Nanobody variants against the flagellar protein FlbD

Target, bacterial flagellar protein FlbD: MVELTRIDGTRFYLNSDLIEVIEANHDTHITLTNGHRYICSEPPEVIVERIAEFRRKSTGFVVRRAS

Starting nanobody (VHH), numbered sequentially along the chain: QLQLVESGGGLVQPGGSLRLSCEASGFIARYLNGYWYRQAPGKQRELVAFIDSYSDGYYADSVKGRFTISRDNAKNTVYLQMNSLRPEDTAIYYCVTLTFGRGRYRQYWGKGTPVTVSS

Folding the sequences together gives this model.
């Protein structure tokens, strides 16, 4: 799950596993795998970091990868 | 268009090992994060492991110490080494990747590779 802000300031949640595309076009547009689209005020980079943060919290263990 | 191809699944006895591969084919501007999900029959899909853009690996509690995620950027491939396999690891394993290119972030899912652990 990722929490986002609509242009009018209201908050909403999306299932980040269903996100297909995140792109900036004045505001940020999110397209889900079912074709539904959402507009939010957070820039794409912030959204990507929130998704990663949620996924890190869901696992919690860090292992450094040697190549 | 990017395609993800998982391989390395199959039938294995308990205590055995498998190495899953997820190869990205097509144009990839930049590989950011790689994820392995699994879904057993009648269960919800769950995140098993992921590797971030710094190559740090993260694991679900159910697989810590048994599974290792890794990446080979030259081959555009993410691996999941699964050791000490148990019947409860039986599932379809899906590779998921996040890419950035042409000003857009895209998340892609593979078709899945089945893994069966049984005596």
């Amino acid at each position: 799950m990722v929490e986002l802000t609509r242009i009018d300031g209201t908050r909403f949640y999306l299932n980040s596993d269903l996100i297909e595309v995140i792109e900036a076009n004045h505001d940020t547009h999110i397209t889900l795998t079912n074709g539904h689209r959402y507009i939010c005020s957070e820039p794409p980079e912030v959204i990507v970091e929130r998704i990663a943060e949620f996924r890190r919290k869901s696992t919690g263990f860090v292992v450094r990868r040697a190549s | 268009q990017l395609q993800l191809v998982e391989s390395g699944g199959g039938l294995v006895q308990p205590g055995g090992s498998l190495r899953l591969s997820c190869e990205a084919s097509g144009f990839i501007a930049r590989y950011l994060n790689g994820y392995w999900y699994r879904q057993a029959p009648g269960k919800q899909r769950e995140l098993v492991a992921f590797i971030d853009s710094y190559s740090d690996g993260y694991y679900a509690d159910s697989v810590k110490g048994r599974f290792t995620i890794s990446r080979d950027n030259a081959k555009n491939t993410v691996y999941l080494q699964m050791n000490s396999l148990r019947p409860e690891d039986t599932a379809i394993y899906y590779c998921v990747t996040l890419t950035f290119g042409r000003g857009r972030y895209r998340q892609y899912w593979g078709k899945g590779t089945p893994v069966t652990v049984s005596s």

All structures and outcomes here were predicted by computation, and none was measured.

Trial 1 applied L32A+S55G to the starting design, and predicted binding was essentially unchanged. Binder position 32, in CDR1, had no stable target contact as either leucine or alanine. In CDR2, glycine gave up the serine's contact with target R65, which therefore seemed dispensable. The starting design remained the running best.

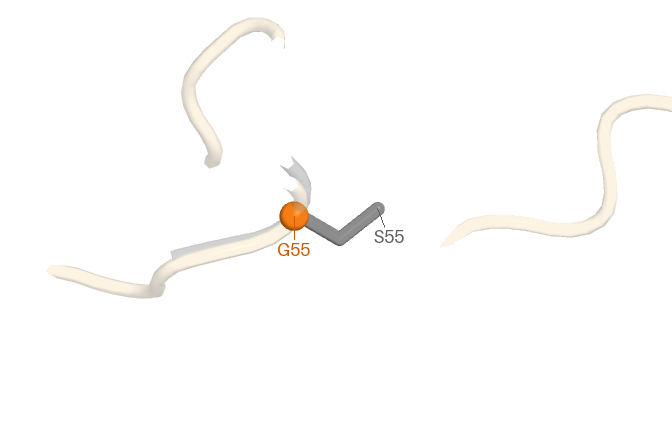
S55G, with the old binder laid onto the new pose and no target residue near enough to draw; close-ups show old side chains in gray, new ones in orange and target residues in blue. These views use one predicted model apiece and draw its polar contacts as dashes; only those that persist from model to model count as bonds in the text.

Trial 2 tested Y31I+F50L, and in silico, affinity improved over the running best. CDR1 position 31 made no lasting target contact before or after. In CDR2, F50 had rested against target R55 and R56, whereas the smaller leucine met target F61. Binder Y35 and Y37 lost hydrogen bonds to target R55 and D17, respectively, so the contacts did not readily explain the gain. Both mutations were carried forward.

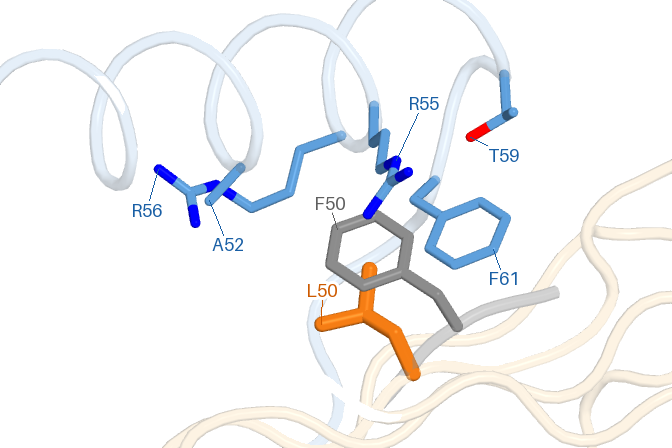
F50L beside target R55, R56 and F61.

Trial 3 modified the binder through the reversion L50F, and computed affinity held steady. The phenylalanine traded target F61 for R56, and binder Y35 regained its hydrogen bond to target R55. This suggested that Y31I had contributed to the preceding gain, perhaps indirectly. The running best kept L50.

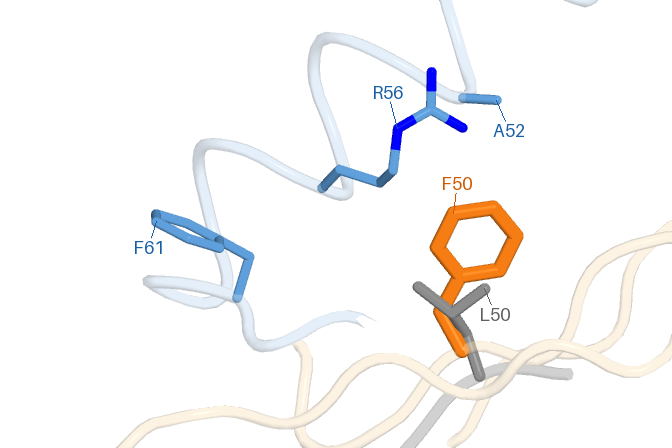
L50F with target A52, R56 and F61.

In trial 4, adding D56E+R106V was predicted to make binding no different. Glutamate preserved the charge at CDR2 position 56 but lost the packing and salt bridge with target R65. In CDR3, R106 had lain against target V21, while the shorter valine only grazed target E20. Neither original side chain appeared essential, and the pair was set aside.

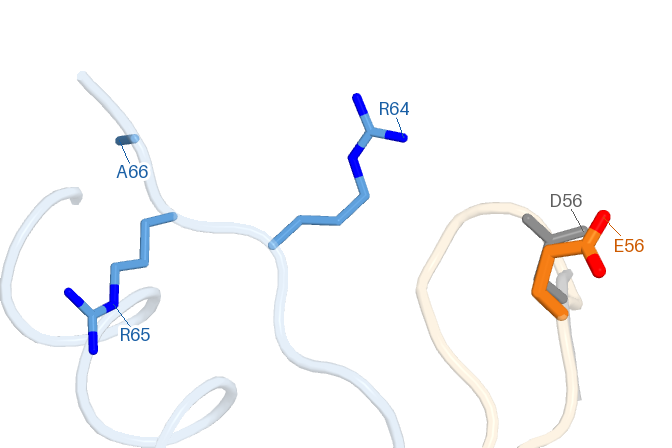
D56E near target R64, R65 and A66.

In trial 5, Y59F+G103R was predicted to preserve the affinity of the running best. Y59 in CDR2 had formed a backbone hydrogen bond with target V62 and leaned on target R64, whereas phenylalanine only brushed V62. CDR3 position 103 stayed at the fringe, where arginine formed no salt bridge with nearby target E23. Neither mutation was kept.

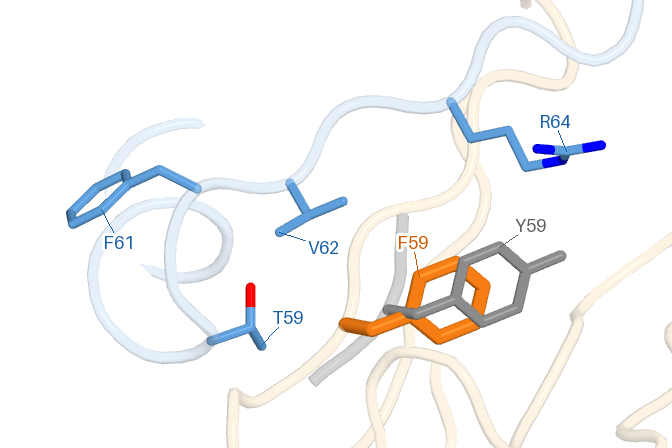
Y59F with target F61, V62 and R64.

In trial 6, Y59T+Y105R was a large step backward in predicted binding, and the variant could not be placed reliably on the target. Binder Y59 had paired with the backbone of target V62. Y105 in CDR3 had paired with that of target I22 while covering target P44 and V48. A charged arginine would plausibly suit that nonpolar patch poorly, though either mutation could have been responsible. Both were dropped.

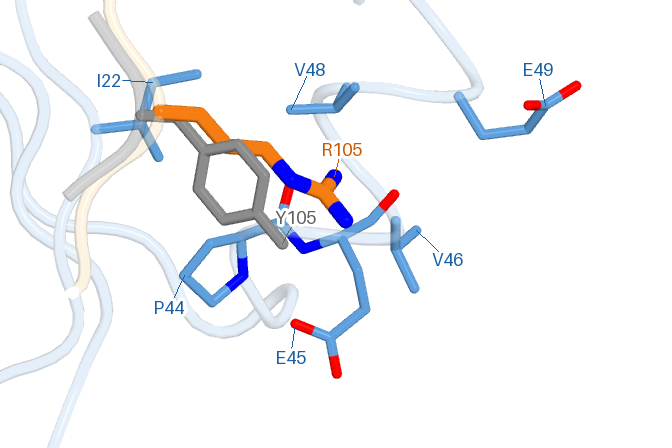
Y105R laid onto the earlier design's pose, near target I22, P44 and V48.

Trial 7 introduced Y35D+Y58N, and modelled binding was impaired. In CDR1, aspartate replaced the tyrosine's packing against target R55 with a salt bridge. In CDR2, Y58 had spanned target R56, F61 and V63, but the small, polar asparagine reached only R56. Neighbouring binder G57 also lost its backbone hydrogen bond to target R64. The new charge pair apparently could not offset these losses, and the running best stood.

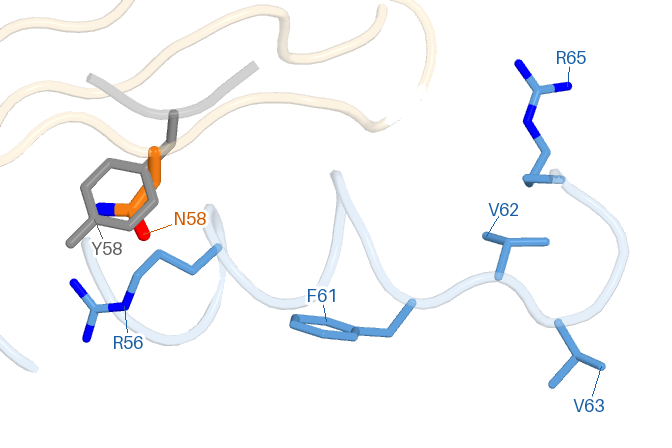
Y58N facing target R56, F61 and V63.

Trial 8 tested Y58L alone, and in silico, affinity declined relative to the running best. Leucine retained target R56 and F61 but missed V63, and the bond between binder G57 and target R64 disappeared again. Hydrophobicity alone thus seemed insufficient, and the broad ring may have helped seat the adjacent backbone. Y58 stayed.

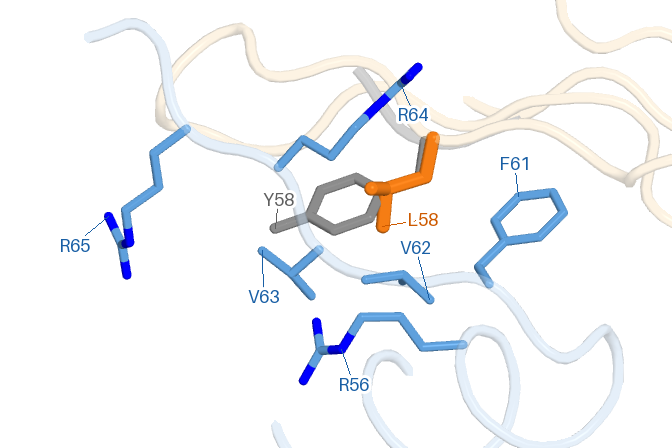
Y58L with target R56, F61, V63 and R64.

Trial 9 altered the binder through Y35L+G57N, and predicted affinity fell sharply, leaving no dependable model of the complex. Binder Y35 had lain against target R55, and binder G57 had bonded to the backbone of target R64. Glycine allows close approaches and backbone angles that larger residues often cannot, which may have mattered here, but its loss was not separated from that of the ring. The pair was discarded.

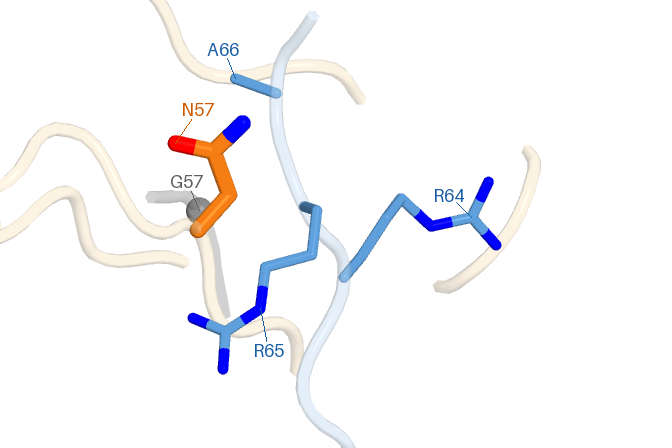
G57N laid onto the earlier design's pose, beside target R64, R65 and A66.

In trial 10, adding Y35E+Q107R was predicted to make binding far weaker, and no trustworthy bound arrangement emerged. Q107 in CDR3 had hydrogen-bonded to the target backbone at S16, I19 and E20, and also to target R55. A longer, positive arginine would probably fit this network badly and repel R55. Removing the binder's Y35 ring from that same target arginine may have added to the damage. Neither mutation was kept.

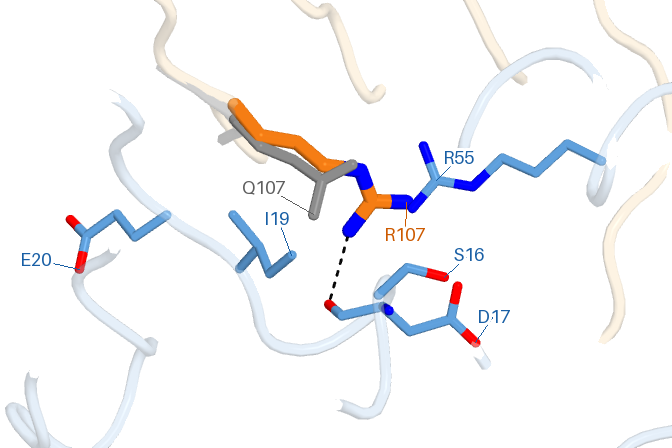
Q107R among target S16, D17, I19, E20 and R55.

In trial 11, S55F+D56E was predicted to leave affinity level with the running best. Binder S55 had only skimmed target A66, and phenylalanine found no lasting partner. Binder E56 again lacked the salt bridge to target R65. The bond from binder G57 to target R64 also vanished, so its loss alone probably did not explain trials 7 and 8. The running best was unchanged.

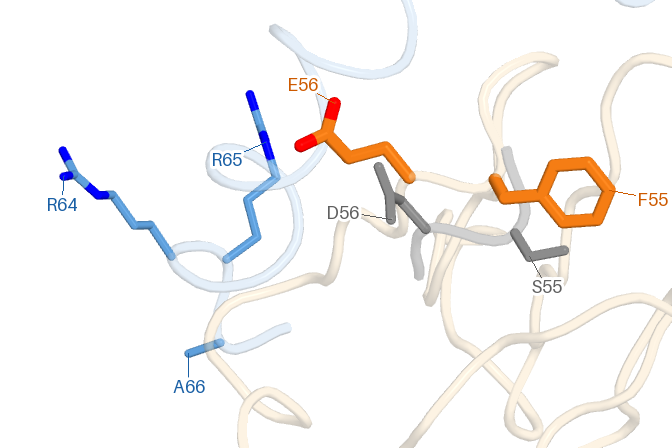
S55F+D56E near target R64, R65 and A66.

In trial 12, L50F+Q107L was a major setback for computed binding, and the binder's placement became uncertain. Binder L50 had contacted target F61, but L50F alone had been neutral on this same background, which pointed to Q107L. Leucine is close to glutamine in size but lacks the amide that can hydrogen-bond to the backbone of target S16 and I19. The variant was dropped.

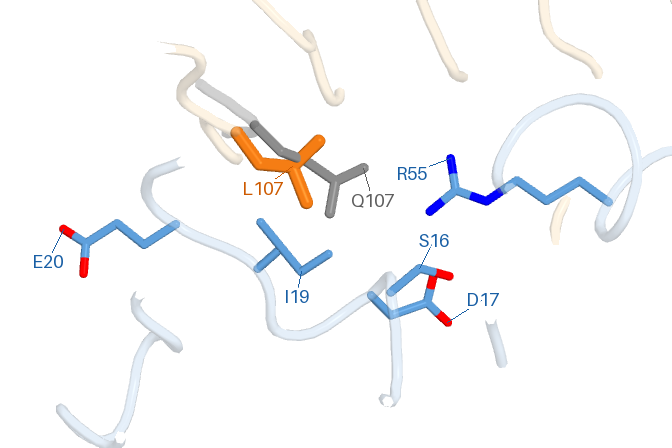
Q107L with target S16, I19, E20 and R55.

Trial 13 made the single mutation L32A, and predicted binding was improved. Neither residue at this CDR1 position held a stable target contact. Elsewhere, binder L98 lost its contact with target V48, and binder W109 lost a hydrogen bond to target D17, so the contacts did not explain the result. An effect on loop shape was possible, though the mutation had brought no gain alongside S55G in the starting design. L32A was carried forward.

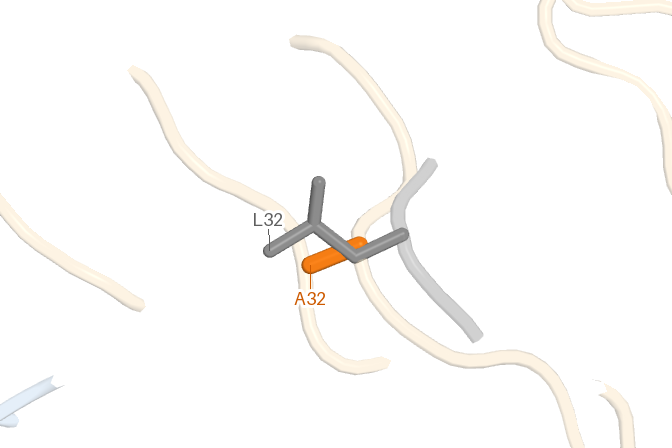
L32A, with no target residue close enough to be drawn.

Trial 14 tested Y54E+Y105M, and in silico, affinity declined steeply. CDR2 position 54 lost a backbone hydrogen bond to target R65. Binder M105 kept the backbone pairing with target I22 and touched target I22 and V48, but no longer covered P44. As in trial 6, a flat ring may have suited this patch better, although the second mutation again prevented a firm assignment. Both were discarded.

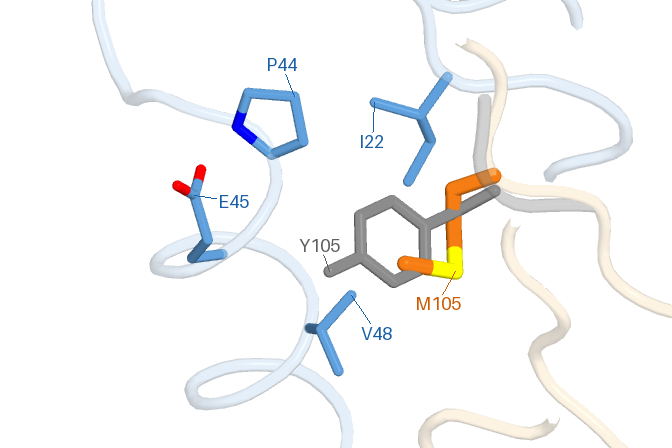
Y105M beside target I22, P44 and V48.

Trial 15 changed the binder through Y35I+L50W, and modelled affinity fell. Binder Y35 had covered target A52 and R55, while isoleucine reached only R55. Tryptophan extended the leucine's contact with target R56 to A52 and R55. New contacts appeared, including a salt bridge from binder D52 to target R56, but binder Y37, L47 and Q107 all lost interactions with target R55. The bulky indole may have disturbed that arginine. The running best stood.

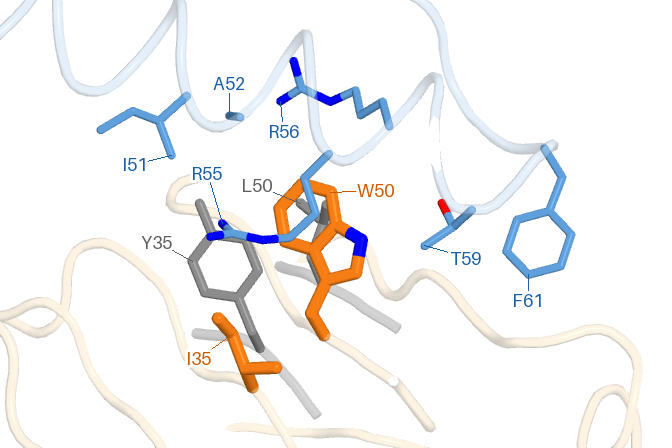
Y35I+L50W against target A52, R55 and R56.

In trial 16, adding N33Y+L98D was predicted to make binding much weaker. N33 in CDR1 had hardly reached target V48 and A52, whereas tyrosine lay against both and hydrogen-bonded to target E49. In CDR3, L98 had contacted target I51, but aspartate only grazed target V48 and R55. The cost of placing a carboxylate beside nonpolar helix residues plausibly outweighed the added contacts. The pair was not kept.

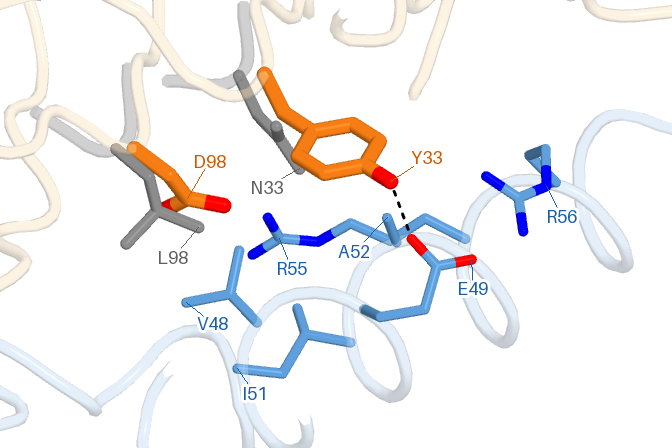
N33Y+L98D with target V48, E49, I51, A52 and R55.

In trial 17, L50F, now on the background carrying A32, was predicted to reduce affinity. Phenylalanine kept the leucine's contact with target R56 and added target A52, and binder L98 regained target V48, so the contacts offered no clear cause. Since the same mutation had been neutral in trial 3, the preference seemed to depend on context. L50 stayed.

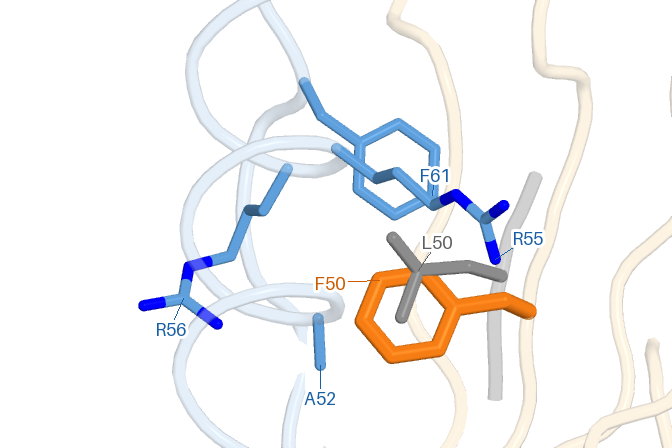
L50F beside target A52, R55, R56 and F61.

In trial 18, N33Y+Y54R was an improvement over the running best in predicted binding. Binder Y33 again covered target V48 and A52 and hydrogen-bonded to target E49, a helix surface suited to a ring tipped with a hydroxyl. Binder position 54 lost its bond to target R65, and binder L98 gained contact with target V48. The contacts favored N33Y as the source of the gain, though it was not tested alone, and the result strengthened the case against L98D in trial 16. N33Y and Y54R were both carried forward.

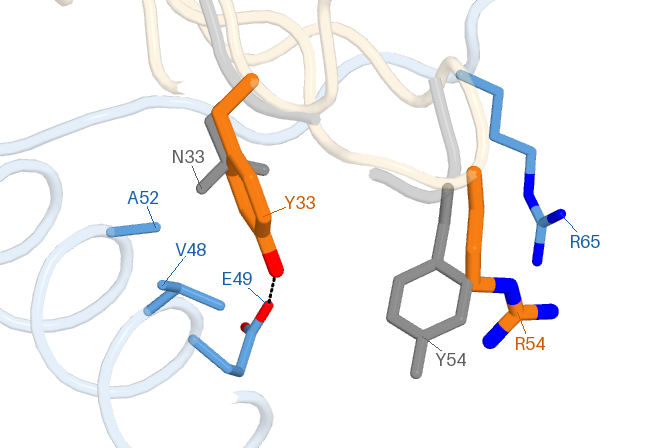
N33Y+Y54R with target V48, E49, A52 and R65.

Trial 19 introduced S55D+Y58K, and computed binding was about unchanged. Binder position 55 lost only a glancing contact with target A66. Binder K58 rested on target R56 and F61 but missed V63, much as leucine had in trial 8. An aromatic ring was therefore not strictly required on this background. An unfavorable approach between binder D52 and target E49 also disappeared, which may have compensated. Neither mutation was kept.

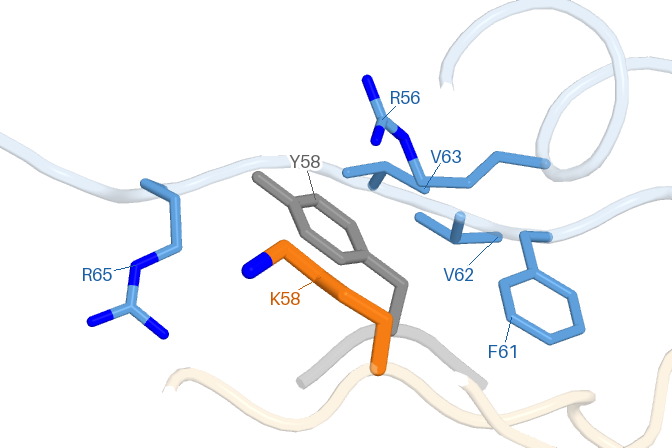
Y58K facing target R56, F61 and V63.

The best design overall was the trial 18 variant, which carried Y31I+L32A+N33Y+F50L+Y54R and was predicted to bind far better than the starting nanobody.

Final sequence: QLQLVESGGGLVQPGGSLRLSCEASGFIARIAYGYWYRQAPGKQRELVALIDSRSDGYYADSVKGRFTISRDNAKNTVYLQMNSLRPEDTAIYYCVTLTFGRGRYRQYWGKGTPVTVSS

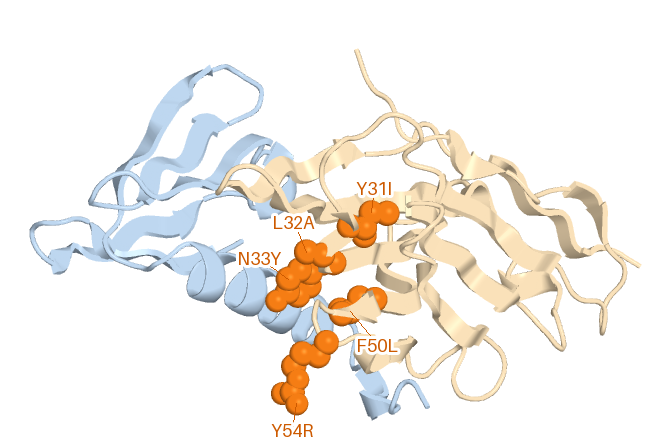
The whole final complex, with the target in pale blue, the binder in pale orange and side chains that differ from the start as orange spheres.

Taken together, the predictions favored a binder that paired its backbone with two target strands and covered the target helix carrying V48 to R56. In CDR3, they favored glutamine at 107 for the polar site formed by target S16, I19, E20 and R55, and tyrosine at 105 over target P44 and V48. In CDR2, G57 and Y59 supplied backbone bonds to target R64 and V62. Tyrosine at binder 58 suited target R56, F61 and V63, where lysine was tolerated in one pairing but leucine fell short.

Along the helix, the favored binder residues were tyrosines at 33 and 35 and leucines at 50 and 98, with framework Y37 and L47 helping to surround target R55. Binder I31 and A32 were preferred without any stable target contact, while binder positions 55, 56, 103 and 106 tolerated the changes tried. The predictions argued against replacing binder Q107, Y105, G57 or Y35, putting a negative charge at 98, or enlarging 50 to tryptophan, although this evidence came from paired mutations. Extra contacts and salt bridges did not improve predicted binding when they came at the expense of nonpolar packing or the network around target R55.